Target: endoribonuclease YbeY from Pseudobdellovibrionaceae, numbered sequentially from the first residue shown: MKVNIVNEPEKLLSAPQLKKLVQRICRYFAVKKIRNRQMLLKKKELTVVFLSRAEMKTINYQFRKKNKPTDILSFASGDPESLGELLLCLPVLEEQAKRQQHSLQHETAYMLIHGILHLLGYDHELSKAEEQLMFRLQDRCFEEISRLFRSNIQSNST

Starting binder, a nanobody, also numbered sequentially rather than by an antibody scheme: QVQLVESGGGLVQAGGSLRLSCAASGFIDNLIFAWWYRQAPGKEREWVAAISLSSGSTWYADSVKGRFTISRDNAKNTVYLQMNSLKPEDTAVYYCNVLQLLGDSYSDRYWGQGTQVTVSA

Predicted complex (target, then binder):
């Protein structure tokens, strides 16, 4: 899976680190018994875009009729080579991370997992059972990813 | 239903410059990003530059930073790629691509037919 990072934030991770994180999430799910897993094997490309509050608010209003920014929007692609697009709003993720008392990297990684599951056809808004399934999958993936993420950060801090 | 037409490709000597254009027509509502991609023979397609059509913010692949500039003219629904200090490794077919949002969870990408850029040593 080729990952394109657009407008990577200076205070989060480098574009190569974000690319590796997203690719690791895709590899994790590619070997699980999950919905639409074949898309991770067939699709060649995934795009992650970081938006300002104003950009996210405009898109969220236009498509969700909510006149406020949100943390992530996921768009499945009609392009046979693309899994889709994840649109993230870093300022909203910063606020969420602060409220939940964990790092911005933690919040961003969790949201990327969430967004990828949406691209695979999961929708936590369909039912409580769908929500619980989706959160279980997110939490298991995050546990795997967070071990690698902490190790890489510790290596780079010297 | 977006139609993209690239122009401005050609043959140029190393160190030279070219300016590519991508004109969009049809149902162009909700175009939020544009890219220039390139594909050399036997290689996979790769992006080289991106622009937000709403904010004008720009991004570049490391291989072209400082040499290429993406820009837009929203009144003409046109995106440009100014390519300076061209190298033989920049030889490729260059494609314009746009991202259109089509509902709360669907998008589409549209590709032009491409324009050939050839950089001689």
């Amino acid at each position: 899976m080729k990952v394109n990072i657009v407008n990577e934030p200076e205070k989060l991770l480098s574009a190569p680190q974000l690319k590796k994180l997203v690719q690791r999430i895709c590899r994790y799910f590619a070997v699980k018994k999950i919905r639409n897993r074949q898309m991770l094997l067939k699709k060649k490309e995934l795009t992650v875009v970081f938006l300002s509050r104003a950009e996210m608010k405009t898109i969220n209003y236009q498509f969700r009729k909510k006149n406020k920014p949100t943390d992530i929007l996921s768009f499945a692609s009609g392009d046979p080579e693309s899994l889709g697009e994840l649109l993230l709003c870093l300022p909203v993720l910063e606020e969420q991370a602060k409220r939940q008392q964990h790092s911005l990297q933690h919040e961003t990684a969790y949201m990327l997992i969430h967004g990828i599951l949406h691209l695979l056809g999961y929708d936590h808004e369909l039912s409580k059972a769908e929500e619980q399934l989706m959160f279980r999958l997110q939490d298991r993936c995050f546990e795997e990813i967070s071990r690698l993420f902490r190790s890489n950060i510790q290596s780079n801090s010297t | 239903q977006v139609q993209l037409v690239e122009s401005g490709g050609g043959l140029v000597q190393a160190g030279g410059s070219l300016r590519l254009s991508c004109a969009a027509s049809g149902f162009i509502d909700n175009l939020i990003f544009a890219w220039w991609y390139r594909q050399a023979p036997g290689k996979e397609r790769e992006w080289v530059a991106a622009i937000s059509l709403s904010s004008g913010s720009t991004w570049y692949a490391d291989s072209v930073k400082g040499r290429f500039t993406i820009s837009r003219d929203n009144a003409k629904n046109t995106v440009y790629l100014q390519m300076n200090s061209l190298k033989p490794e920049d030889t490729a077919v260059y494609y314009c691509n746009v991202l259109q949002l089509l509902g709360d969870s669907y998008s589409d990408r549209y590709w032009g037919q491409g324009t050939q850029v050839t950089v001689s040593a």

Every structure described here is a computer model, and every ranking is a prediction drawn from such models; nothing has been measured at the bench.

## Candidate 1: arginine 109 to histidine

The mutation is arginine 109 to histidine, in CDR3 of the binder. In the starting design the model does not settle on a confident placement against the target, so Arg109 has no contacts that can be relied on. The candidate ranks level with the starting design, which stays the running best. His109 has no dependable placement either, so the contacts cannot say what this residue contributes.

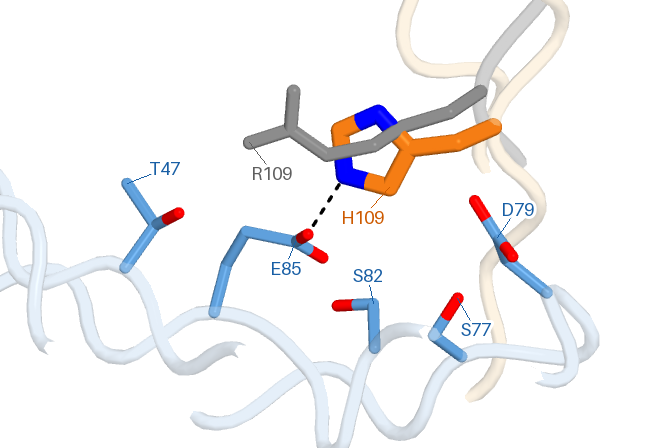
Arginine 109 to histidine on the binder, with the target's Thr47, Ser77, Asp79, Ser82 and Glu85; the old side chain is gray, the new one orange and the target's residues blue. The close-ups each come from a single predicted structure, whose polar contacts are dashed; the text follows the consensus of the predictions, so the two can differ.

## Candidate 2: tryptophan 59 to methionine

Here tryptophan 59 in CDR2 changes to methionine, trading a large aromatic side chain for a slimmer, flexible one. The starting design is still the reference, so Trp59 has no reliable contacts to lose. Again the two rank level, and the running best is unchanged. With the interface still unresolved, this is no evidence that the two side chains are interchangeable.

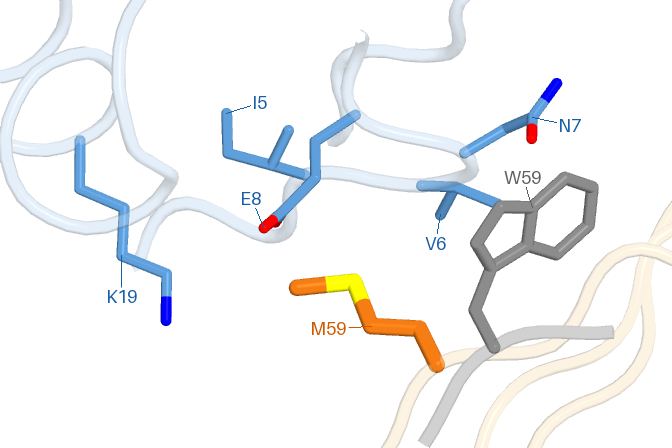
Tryptophan 59 to methionine on the binder, with the target's Ile5, Val6, Asn7, Glu8 and Lys19.

## Candidate 3: leucine 101 to valine

Leucine 101, in the middle of CDR3, becomes valine, a slightly shorter hydrophobic residue that branches closer to the backbone. Leu101 starts without a trustworthy contact, like the rest of the binder. This candidate ranks far better and becomes the running best. The model now shows a defined interface, in which Val101 packs against the target's Phe63 and Phe75. A compact hydrophobic side chain plausibly suits that aromatic pair.

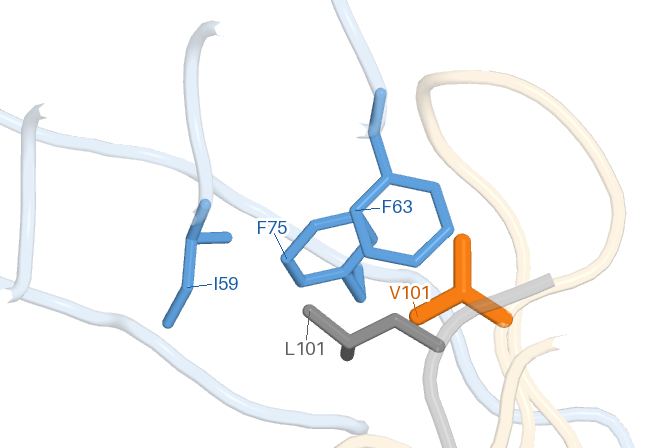
Leucine 101 to valine on the binder, with the target's Ile59, Phe63 and Phe75.

## Candidate 4: aspartate 108 to threonine

The mutation is aspartate 108 to threonine, late in CDR3. In the running best, the Asp108 side chain hydrogen-bonds to the backbone of the target's Gly78. The candidate ranks better and is carried forward, even though that bond disappears. Thr108 makes only light contact with the target's Ser77, Gly78 and Asp79, and the binder's Ser107 side chain loses a hydrogen bond to the backbone of Ala76. One likely reason for the gain is charge: the mutation takes a negative group away from the neighborhood of the target's Asp79.

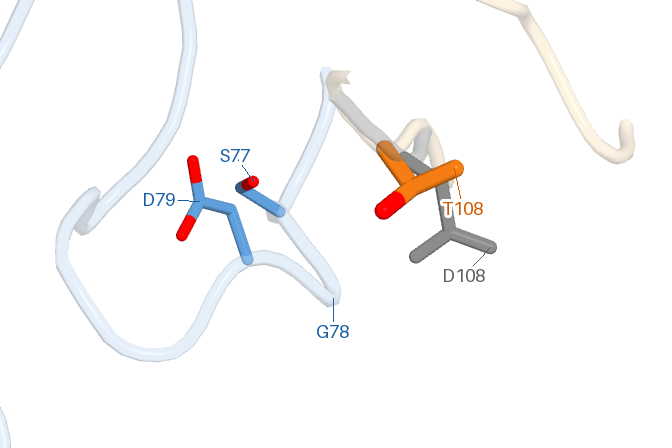
Aspartate 108 to threonine on the binder, with the target's Ser77, Gly78 and Asp79.

## Candidate 5: arginine 109 to phenylalanine

Position 109 changes again, this time from arginine to phenylalanine. Now that the interface is defined, Arg109 can be seen packing against the target's Asp79 and forming a salt bridge with its Glu85. The candidate ranks far worse and is set aside. No confident placement remains, so Phe109 has no contacts to report. Phenylalanine carries no charge to pair with these acidic residues, which probably accounts for much of the loss.

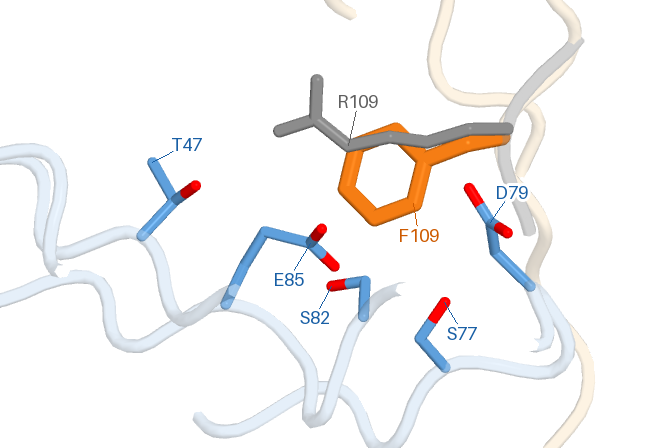
Arginine 109 to phenylalanine on the binder, laid onto the earlier design's pose, with the target's Thr47, Ser77, Asp79, Ser82 and Glu85.

## Candidate 6: aspartate 104 to glutamate

Aspartate 104 in CDR3 becomes glutamate, which keeps the negative charge and lengthens the side chain. Asp104 packs against the target's Arg64, and its backbone hydrogen-bonds to the same residue. The candidate ranks better and replaces the running best. Glu104 shows the same contacts as its predecessor, so they do not explain the gain; a longer acidic side chain may simply suit the positively charged arginine better.

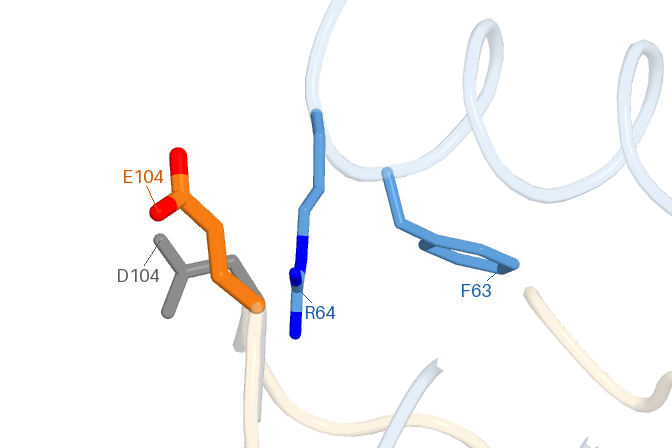
Aspartate 104 to glutamate on the binder, with the target's Phe63 and Arg64.

## Candidate 7: serine 105 to methionine

Next door in CDR3, serine 105 changes to methionine. Ser105 joins the target's Ala76 through a hydrogen bond between the two backbones. This candidate ranks worse, and the running best stands. Met105 keeps the backbone bond, but the neighboring Glu104 loses its own backbone hydrogen bond to the target's Arg64. The longer hydrophobic side chain gains no packing partner on the target, which may be part of the problem.

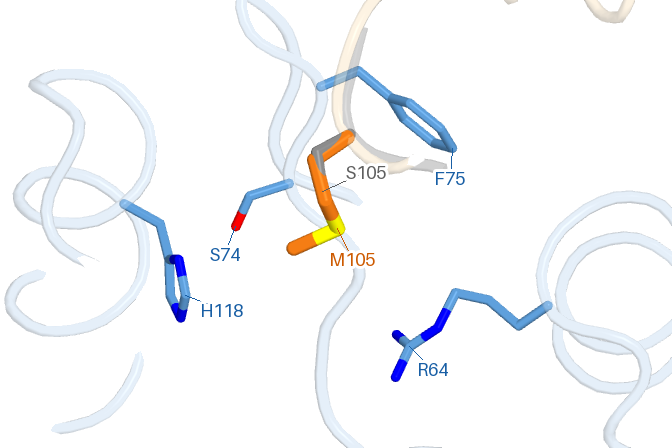
Serine 105 to methionine on the binder, with the target's Arg64, Ser74, Phe75 and His118.

## Candidate 8: serine 107 to arginine

The mutation is serine 107 to arginine, in CDR3. Ser107 is busy for its size: it packs against the target's Phe75, shares backbone-to-backbone hydrogen bonds with Ala76 and Gly78, and hydrogen-bonds to Glu85. The candidate ranks far worse and is dropped, with no confident placement left for Arg107 or its surroundings. A positive charge might be expected to suit Glu85, so the likelier difficulty is bulk where a small residue fits closely.

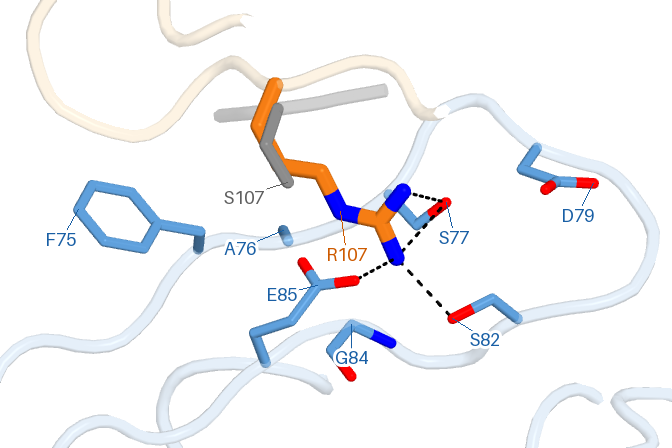
Serine 107 to arginine on the binder, with the target's Phe75, Ala76, Ser77, Asp79, Ser82, Gly84 and Glu85.

## Candidate 9: phenylalanine 33 to leucine

In CDR1, phenylalanine 33 becomes leucine. Phe33 packs against the target's Val49 and Leu87. The candidate ranks worse, leaving the running best in place. Leu33 still packs against Val49 but no longer against Leu87, and a new hydrogen bond from the binder's Trp59 to the target's Asn7 does not make up the difference. The smaller, non-aromatic side chain probably covers less of this hydrophobic patch.

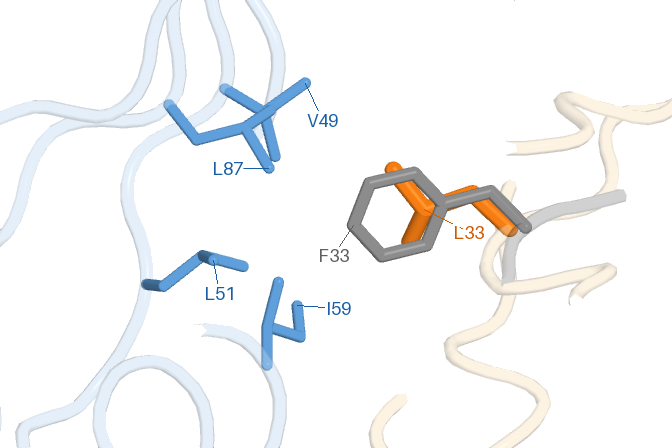
Phenylalanine 33 to leucine on the binder, with the target's Val49, Leu51, Ile59 and Leu87.

## Candidate 10: asparagine 30 to methionine

Asparagine 30, also in CDR1, changes to methionine. Asn30 both hydrogen-bonds to the target's Gln62 and packs against Phe63. The candidate ranks far worse and goes no further. Met30 keeps the packing against Phe63 but loses the bond to Gln62. Hydrophobic contact alone seems a poor substitute for the polar amide here.

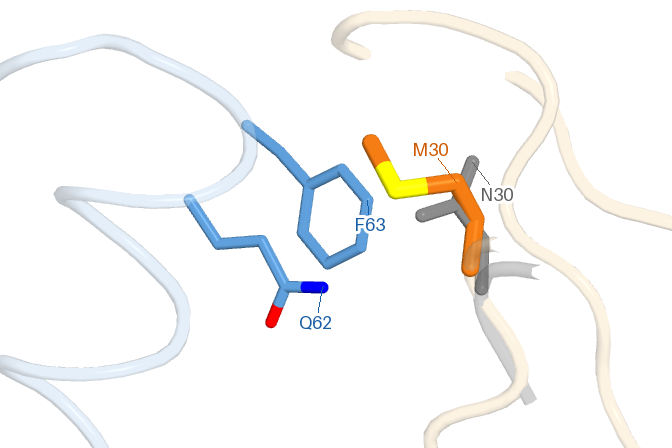
Asparagine 30 to methionine on the binder, with the target's Gln62 and Phe63.

## Candidate 11: glutamate 104 to glutamine

This mutation takes glutamate 104 to glutamine, nearly the same shape without the charge. Glu104 packs against the target's Arg64 and holds it with a backbone hydrogen bond. The candidate ranks worse, so glutamate stays. Gln104 still packs against Arg64, but the backbone bond is gone. Losing a negative charge beside a positive arginine is a likely contributor.

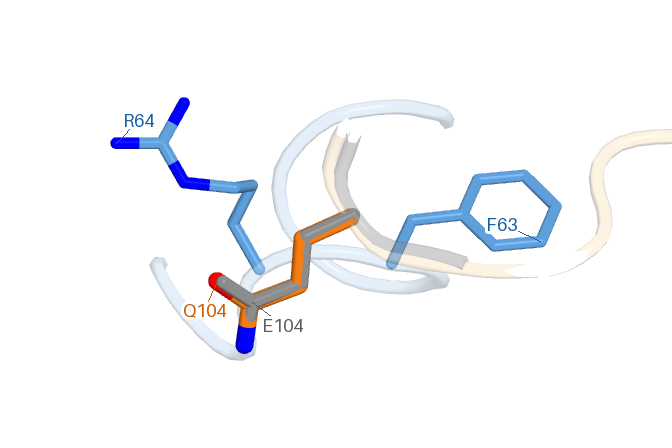
Glutamate 104 to glutamine on the binder, with the target's Phe63 and Arg64.

## Candidate 12: leucine 99 to tryptophan

Leucine 99, at the start of CDR3, becomes tryptophan. Leu99 packs against the target's Glu85. The candidate ranks level with the running best, which is kept. Trp99 packs against Glu85 too, while the surroundings rearrange. The binder's Arg109 exchanges its salt bridge with Glu85 and its hydrogen bond to Thr47 for salt bridges with Glu45 and Asp79, and Trp35 replaces Phe33 in packing against Val49. These gains and losses may roughly cancel.

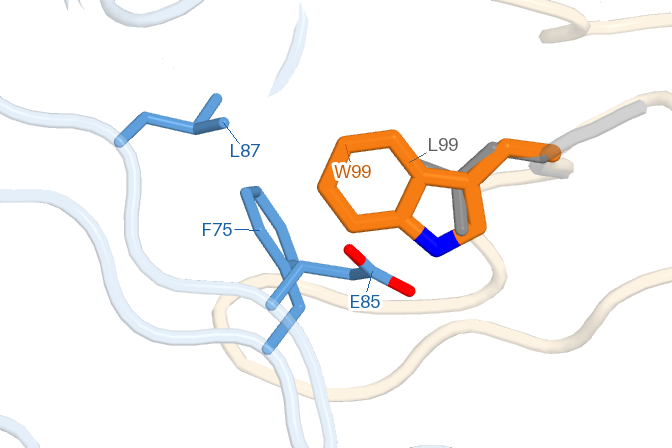
Leucine 99 to tryptophan on the binder, with the target's Phe75, Glu85 and Leu87.

## Candidate 13: serine 105 to lysine

Serine 105 changes to lysine, long like methionine but positively charged. The starting point is again the backbone-to-backbone hydrogen bond with the target's Ala76. The result ranks level, and the running best does not change. Lys105 keeps that bond and adds a salt bridge with the target's Asp123, while the binder's Trp111 loses its hydrogen bond to Asp79. The new charge pairing may be offset by that loss.

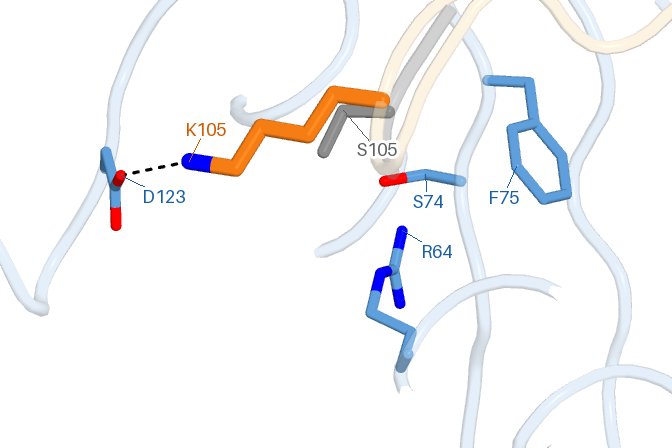
Serine 105 to lysine on the binder, with the target's Arg64, Ser74, Phe75 and Asp123.

## Candidate 14: serine 105 to proline

At the same position, serine 105 becomes proline, whose ring restricts the backbone. Ser105 is still linked to the target's Ala76 backbone to backbone. The candidate ranks far worse and is rejected. Pro105 retains that link, and the binder's Ser107 side chain gains a hydrogen bond to the backbone of Ala76, yet Glu104 loses its backbone bond to Arg64. Proline's rigidity may disturb how the neighboring residues sit.

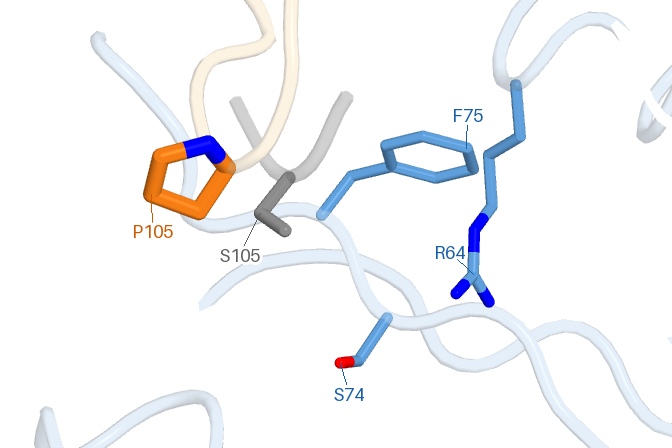
Serine 105 to proline on the binder, with the target's Arg64, Ser74 and Phe75.

## Candidate 15: serine 54 to valine

The mutation is serine 54 to valine, in CDR2. Ser54 only grazes the target's Thr58. The candidate ranks better and becomes the running best. Val54 packs against both Thr58 and Ile59; nearby, the binder's Ser55 now packs against the target's Glu55 and Trp59 against Val49, while Arg109 gives up its hydrogen bond to Thr47. A hydrophobic side chain likely suits Ile59 better than a small polar one.

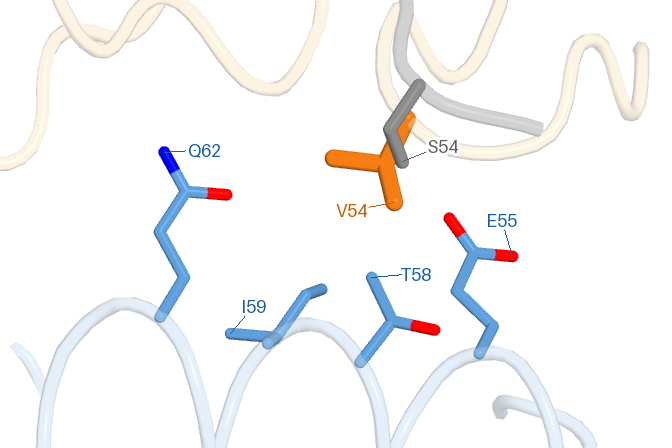
Serine 54 to valine on the binder, with the target's Glu55, Thr58, Ile59 and Gln62.

## Candidate 16: serine 105 to aspartate

Serine 105 now changes to aspartate, small and negatively charged. As before, its recorded tie to the target is the backbone-to-backbone hydrogen bond with Ala76. The candidate ranks level, and serine is retained. Asp105 makes the same bond and nothing new, in keeping with a position where the backbone does most of the work.

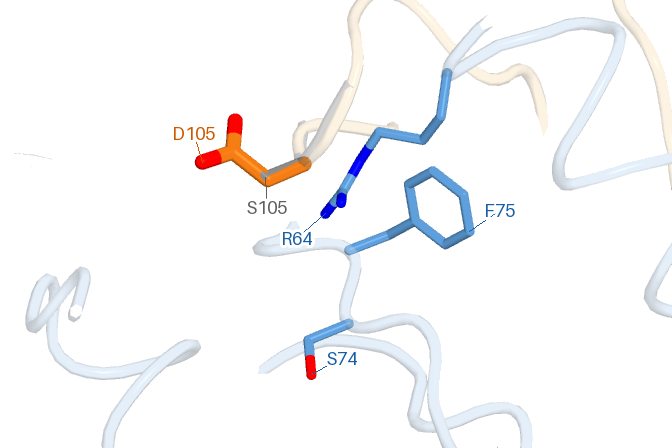
Serine 105 to aspartate on the binder, with the target's Arg64, Ser74 and Phe75.

## Candidate 17: serine 57 to lysine

Serine 57, in CDR2, becomes lysine. Ser57 lies at the margin of the interface, in slight contact with the target's Glu55. The candidate ranks far worse, and the running best holds. Lys57 makes no steady contact, despite a charge opposite to that of Glu55. Elsewhere Arg109 regains its hydrogen bond to Thr47, but Asn30 loses Gln62, and Trp35 no longer packs against Val6 or Thr47. The contacts show what is lost, not why this mutation causes it.

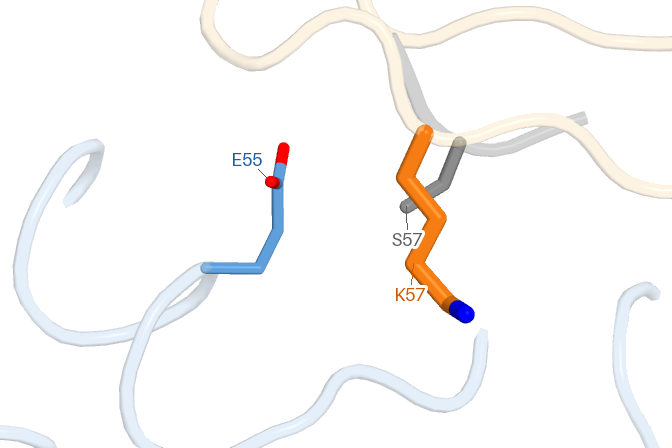
Serine 57 to lysine on the binder, with the target's Glu55.

## The best design

The overall best is the candidate with serine 54 to valine, which also carries leucine 101 to valine, aspartate 104 to glutamate and aspartate 108 to threonine. It ranks far better than the starting design, and its modelled interface is confident.

Best design: QVQLVESGGGLVQAGGSLRLSCAASGFIDNLIFAWWYRQAPGKEREWVAAISLVSGSTWYADSVKGRFTISRDNAKNTVYLQMNSLKPEDTAVYYCNVLQVLGESYSTRYWGQGTQVTVSA

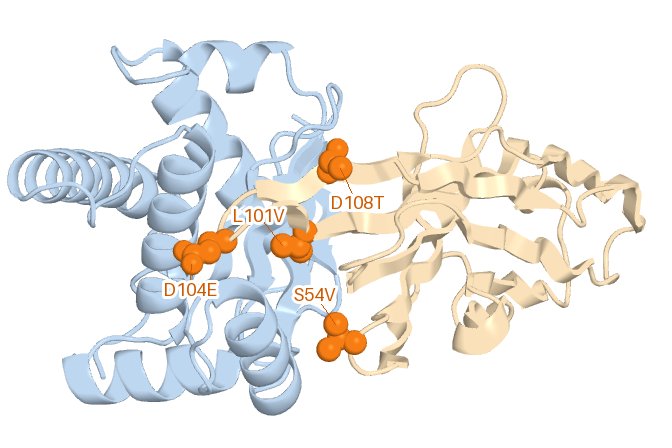
The whole complex of the best design, with the target in pale blue, the binder in pale orange, and the side chains that differ from the starting design as orange spheres.

## What this target favors in a binder

The predictions favor a hydrophobic core with polar and charged contacts around it. Val101 sits against the target's Phe63 and Phe75, and Val54 against Thr58 and Ile59. Phe33 covers Val49 and Leu87, where leucine ranks worse. Trp35 and Trp59 fill the neighboring surface around Val6 and Val49, although Trp59 was varied only before a confident interface existed, so its importance remains untested.

Charge should complement the target. Position 109 favors arginine, facing Asp79 and Glu85; phenylalanine ranks far worse, while the level result for histidine comes from the unresolved starting model and says little. Position 104 favors an acid beside Arg64, with glutamate ahead of both aspartate and glutamine. At 108, threonine ranks better than aspartate, which suggests avoiding extra negative charge near Asp79.

Some positions need a particular size or polarity. Asn30 pairs with Gln62, and methionine is a poor replacement. Ser107 is best left small. Position 105 accepts serine, lysine or aspartate, but methionine ranks worse and proline far worse. Position 99 tolerates leucine or tryptophan. At 57, lysine is best avoided, though the reason is unclear.